# Mutating a minibinder against dihydroneopterin aldolase

The target is dihydroneopterin aldolase from Betaproteobacteria: MTALLDPRLSDCRRIFLQEFSLEASIGFHDFEKEARQRILVSVELFVPKQVSSSTRDDVQDVVDYDFIRMGVHKLTHSRHYNLQETLIDDIVRLCFEPQGVRAVRVTTQKPDVYPDCQTVGIEVFEWRPS

The starting binder: NSYEELELEEQRRRKRNYYRRFKRFAERLEKKVEEKFTNEELKKEAEETIEELKKIVEEIAQTDASDDYELKVYIYEARLAAYELEFLARLAEQ

All structures and outcomes here are computed predictions, and none has been confirmed by experiment.

## Leu14, Trp18 and Val25

Could leucine in place of Arg14, tryptophan in place of Tyr18 and valine in place of Phe25 tighten the binder's hold? No, the predicted hold is far looser, with no reliable pose. The mutations remove Arg14's salt bridge and Tyr18's hydrogen bond to the target's Asp112, plus the ring lying against its Phe31. Any of these could matter.

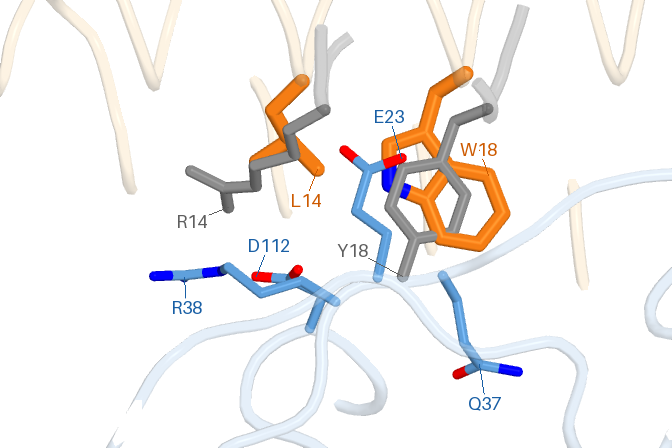
Trp18 and Leu14 near the target's Arg38 and Asp112, with old side chains gray, new ones orange and target residues blue. Throughout, dashed lines are the polar contacts of just the one model drawn; some don't hold up in repeat predictions, and the text doesn't count them.

## Glu25, Met28 and His83

How would binding shift with glutamate in place of Phe25, methionine in place of Arg28 and histidine in place of Tyr83? It would likely weaken sharply, and no convincing complex forms. Both original rings touch the target's Phe31, and Arg28 pairs with its Glu34. Glu25 may also repel the target's Asp30.

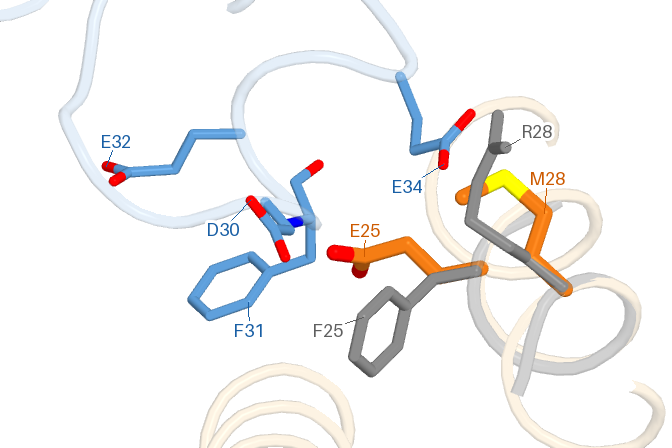
Glu25 and Met28, overlaid on the earlier pose, near the target's Asp30, Phe31 and Glu34.

## Lys17, Phe69 and Phe83

Should we expect worse binding with lysine in place of Asn17 and phenylalanine in place of both Tyr69 and Tyr83? Yes, much worse, with placement uncertain. Asn17 hydrogen-bonds to the target's Glu23, while the tyrosines touch its Pro115, His29 and Phe31. The rings survive, so suspicion falls on the longer lysine or the missing hydroxyls.

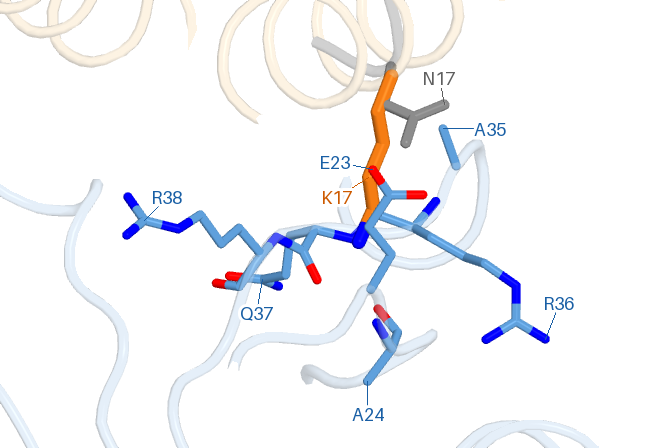
Lys17, overlaid on the earlier pose, near the target's Glu23 and Arg36.

## Gln13, Glu36 and Gly82

Is the binder worse with glutamine in place of Arg13, glutamate in place of Lys36 and glycine in place of Ala82? No, it is predicted to bind better, and this becomes the working design. The contacts don't explain why: Gln13 still touches the target's Glu23 but loses the salt bridge, Gly82 only grazes its Phe31, and position 36 has no steady partner.

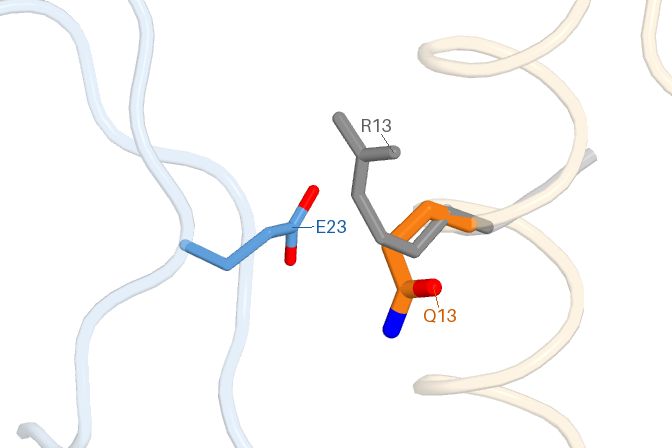
Gln13 beside the target's Glu23.

## Ile21 and Lys79

How would isoleucine in place of Arg21 and lysine in place of Arg79 change engagement? Modelled engagement weakens. Both still touch the target's Phe31, but Ile21 trades the target's Glu32 for Ala35, and Lys79 leaves its Val113 to bond with the Asp112 backbone. These shorter side chains may fit the site less well.

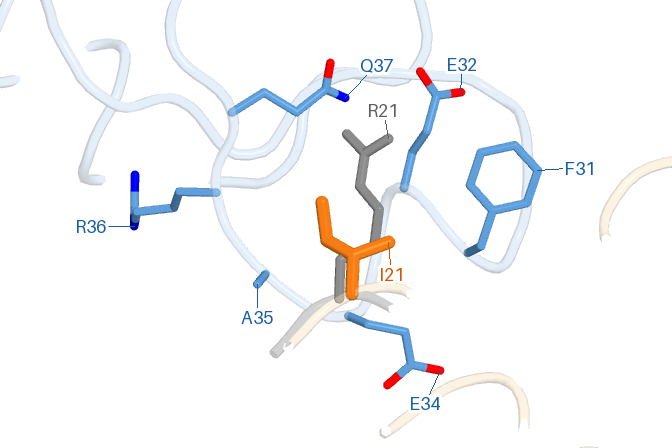
Ile21 near the target's Phe31, Glu32 and Ala35.

## Pro17, Tyr24 and Gln72

What's the verdict on proline in place of Asn17, tyrosine in place of Arg24 and glutamine in place of Lys72? Strongly unfavorable in the prediction, which finds no trustworthy pose. The originals hydrogen-bond to the target's Glu23 and to its backbone at Glu34 and Pro111. Proline may also disrupt the binder's first helix.

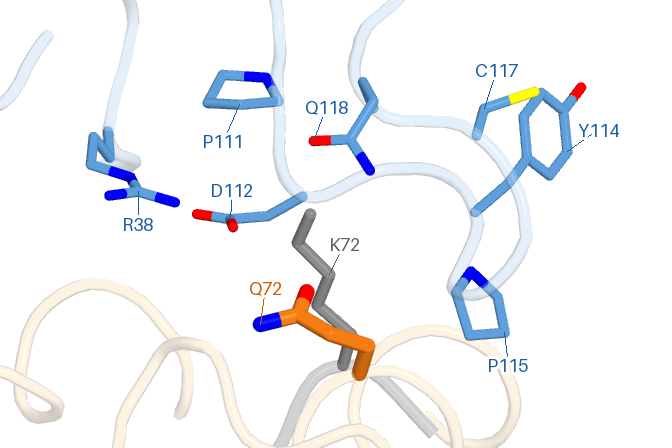
Gln72, overlaid on the earlier pose, near the target's Pro111, Asp112 and Pro115.

## Thr14 and Gln21

Could threonine in place of Arg14 and glutamine in place of Arg21 give a tighter hold? No, the computed hold is looser. Thr14 hardly reaches the target's Asp112, and the binder's Tyr18 loses its hydrogen bond there too. Gln21 keeps the target's Phe31 but drops Glu32. Losing the grip on Asp112 is a plausible cause.

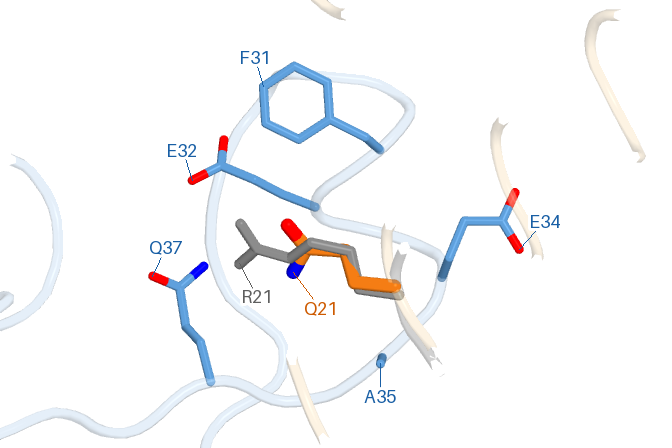
Gln21 near the target's Phe31 and Glu32.

## Tyr21, Ile28 and Gln76

How would binding respond to tyrosine in place of Arg21, isoleucine in place of Arg28 and glutamine in place of Tyr76? It would probably fall steeply, and the model cannot place the binder with confidence. Gone are the salt bridge to the target's Glu34 and the ring against its Tyr114 and Pro115, while Tyr21 might crowd its Phe31.

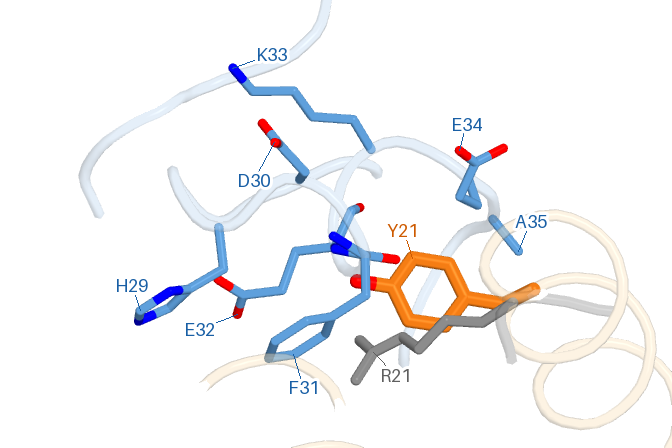
Tyr21, overlaid on the earlier pose, near the target's Phe31 and Glu32.

## Asn20 and Leu86

Should the variant with asparagine in place of Arg20 and leucine in place of Glu86 bind worse than the working design? Yes, far worse by prediction, without a dependable pose. Arg20 only brushes the target's Ala35, so Glu86 looks the bigger loss: leucine cannot supply its hydrogen bonds to the target's His29 and Asp30 backbone.

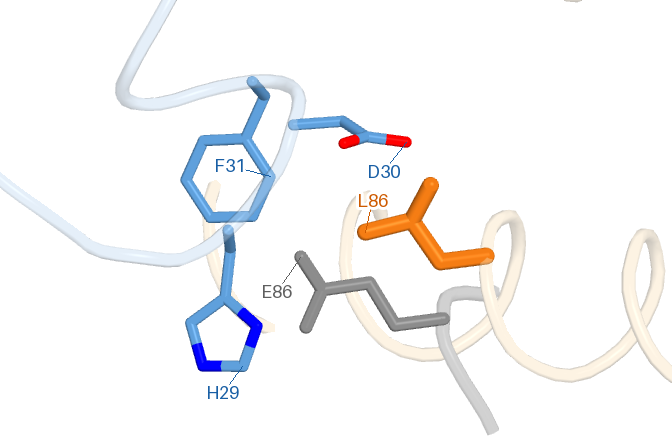
Leu86 near the target's His29, Asp30 and Phe31.

## Val24, Glu72 and Asn83

Is binding worse with valine in place of Arg24, glutamate in place of Lys72 and asparagine in place of Tyr83? Yes, it is predicted to be much worse, and the pose is unresolved. Valine and glutamate cannot donate the original hydrogen bonds to the target's backbone, Glu72 may repel its Asp112, and Asn83 offers less surface to its Phe31.

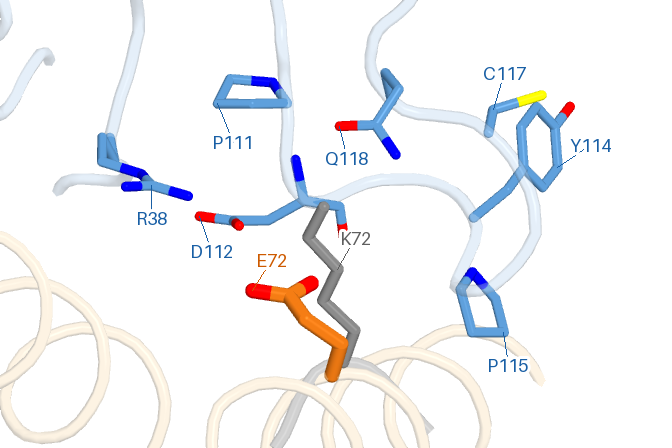
Glu72, overlaid on the earlier pose, near the target's Pro111 and Asp112.

## Gln21, Tyr25 and Leu81

How would glutamine in place of Arg21, tyrosine in place of Phe25 and leucine in place of Ala81 affect engagement? Predicted engagement strengthens, and all three join the working design. This time Gln21 touches the target's Phe31 and Glu32 and hydrogen-bonds to its Ala35 backbone. Tyr25 preserves the packing on the target's Asp30 and Phe31, and Leu81 makes no steady contact.

The binder's Arg79 also swaps its bond to the target's Val113 backbone for a salt bridge with Glu32. Gln21 appeared earlier in a weaker variant, so its companions evidently matter.

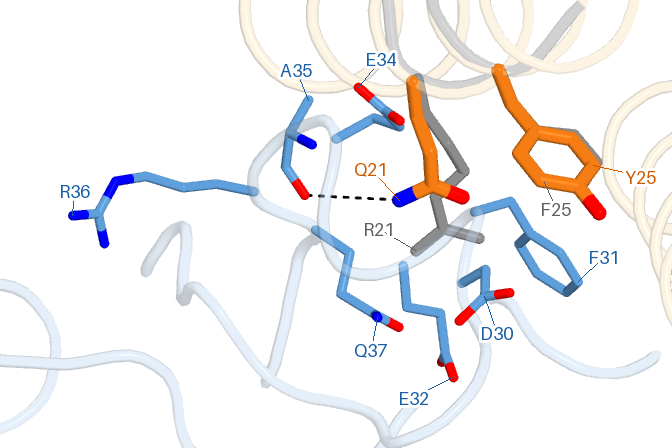
Gln21 and Tyr25 near the target's Asp30, Phe31, Glu32 and Ala35.

## Leu14 and Tyr86

What's the verdict on leucine in place of Arg14 and tyrosine in place of Glu86? Very unfavorable: much weaker predicted binding and no credible pose. The mutations replace polar links at both ends of the site, to the target's Asp112 and His29, and their effects cannot be separated.

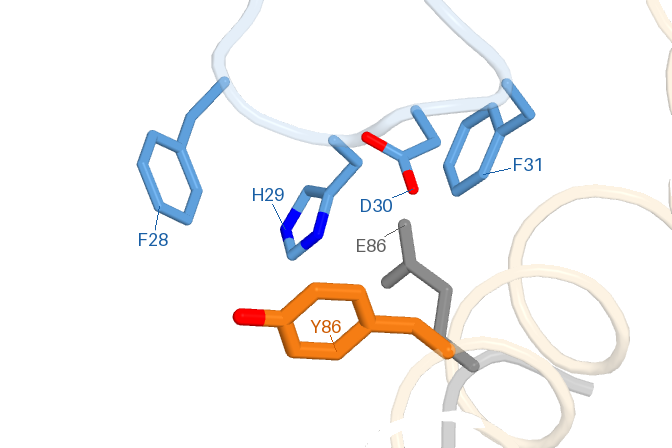
Tyr86 near the target's His29 and Asp30.

## Met21 and Met83

Could methionine in place of both Gln21 and Tyr83 tighten the hold? Yes, the modelled hold is tighter, and this is the new working design. Met21 gives up the hydrogen bond but rests against the target's Phe31, Glu32 and Ala35. Met83 keeps contact with the target's His29 and Phe31, and the binder's Tyr25 now reaches its Glu34. Flexible, nonpolar chains may mold well around Phe31, though neither mutation is tested alone.

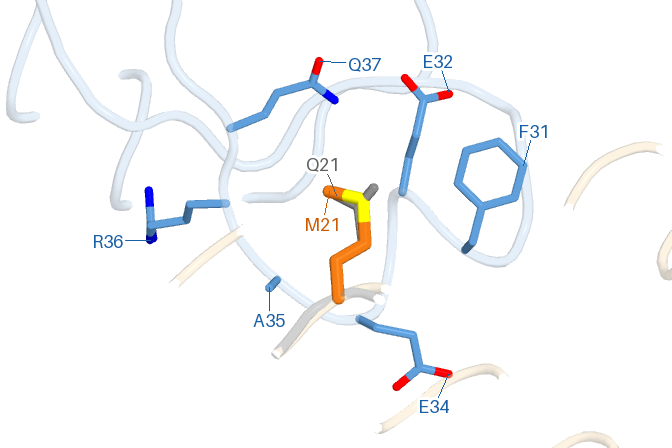
Met21 near the target's Phe31, Glu32 and Ala35.

## Gln10, Met15 and Val89

How would binding shift with glutamine in place of Glu10, methionine in place of Lys15 and valine in place of Ala89? It would probably stay about the same, so the working design stands. None of these positions steadily touches the target, before or after. The binder's Asp68 loses a salt bridge to the target's Arg38 at no evident cost.

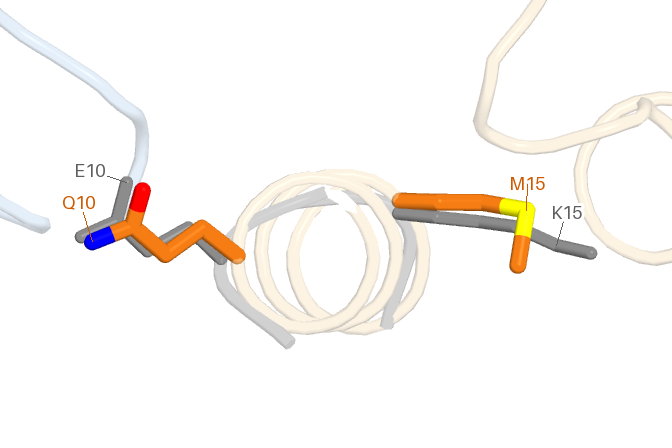
Gln10 and Met15, with no target residue close enough to draw.

## His73 and His86

Should we expect worse binding with histidine in place of both Val73 and Glu86? Yes, worse than the working design. His73 scarcely meets the target's Pro115, where valine sat snugly. His86 still reaches the target's His29 and Asp30 backbone but loses the hydrogen bond to His29. Either loss could contribute, and a new salt bridge from the binder's Arg90 to the target's Asp30 does not compensate.

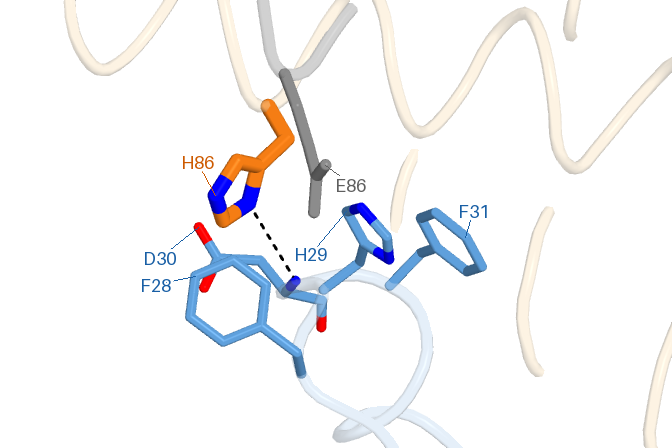
His86 near the target's His29 and Asp30.

## Gln10, Phe18 and Arg54

Is the binder worse with glutamine in place of Glu10, phenylalanine in place of Tyr18 and arginine in place of Lys54? No, predicted binding is about equal, and the mutations are not kept. Phe18 lies against the target's Gln37 and Asp112 without tyrosine's hydrogen bond, suggesting the ring matters more than the hydroxyl. The other two positions have no steady contacts.

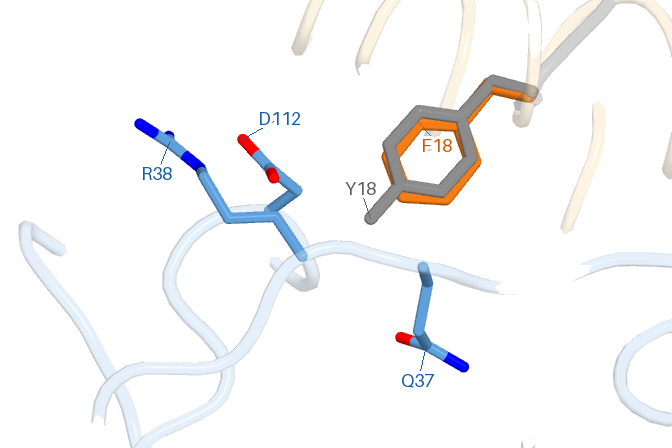
Phe18 near the target's Gln37 and Asp112.

## Ser1 and Leu20

How would serine in place of Asn1 and leucine in place of Arg20 change engagement? Computed engagement is essentially unchanged, as is the working design. Ser1 has no steady partner, and Leu20 skims the target's Ala35 as arginine did. This supports the idea that losing Glu86 was what hurt the earlier Asn20 variant.

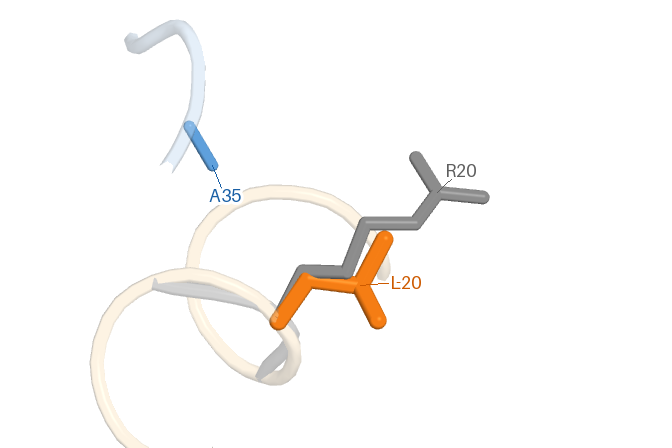
Leu20 near the target's Ala35.

## Glu14, His18 and His20

What's the verdict on glutamate in place of Arg14 and histidine in place of both Tyr18 and Arg20? Unfavorable, with weaker predicted binding. Glu14 gains a hydrogen bond to the target's Arg38 backbone but puts negative charge near its Glu23 and Asp112. His18 makes little contact, and His20 nothing steady. Repulsion and lost packing probably outweigh the new salt bridges from the binder's Glu10 and Lys72.

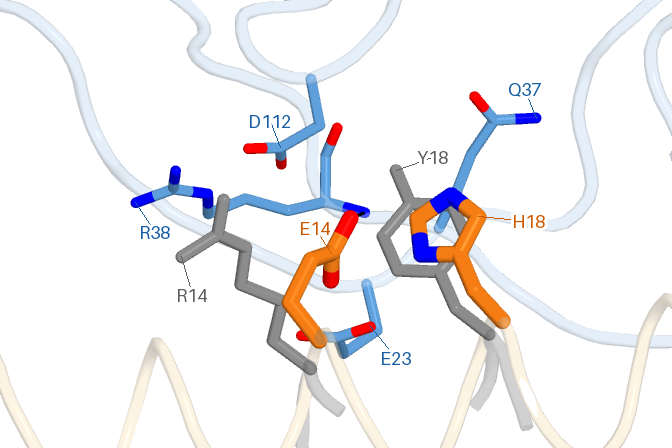
Glu14 and His18 near the target's Glu23, Gln37, Arg38 and Asp112.

## What this target wants

The best design is the variant with the two methionines: NSYEELELEEQRQRKRNYYRMFKRYAERLEKKVEEEFTNEELKKEAEETIEELKKIVEEIAQTDASDDYELKVYIYEARLLGMELEFLARLAEQ

It carries Gln13, Met21, Tyr25, Glu36, Leu81, Gly82 and Met83, has a confidently modelled interface, and is predicted to bind far better than the start.

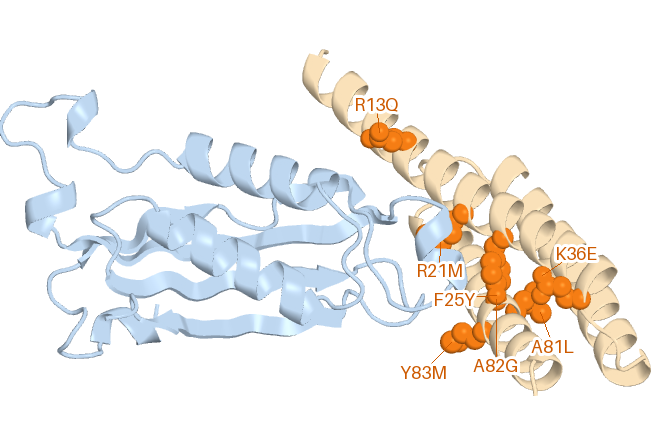
The final complex, with the target pale blue, the binder pale orange and side chains that differ from the start as orange spheres.

Because the mutations come in groups, the lessons for single positions are inferences. The predictions favor nonpolar cover for the target's Phe31, with methionines at binder positions 21 and 83 and aromatic rings at 22 and 25. They also favor keeping the binder's Tyr69, Val73 and Tyr76 against the target's Pro115.

Around these patches, the predictions favor positive side chains facing acidic ones: the binder's Arg14 and Lys72 by the target's Asp112, Arg24 and Arg28 by its Glu34, and Arg79 by its Glu32. The binder's Asn17 and Glu86 supply hydrogen bonds to the target's Glu23 and His29. Binder position 18 accepts tyrosine or phenylalanine, and positions 10 and 20 look tolerant.

The changes to avoid are replacing the binder's Arg14 or Glu86, removing the ring at position 25, putting proline in the contact helix, and adding negative charge at 14 or 72. Every variant with one of these is predicted to bind worse.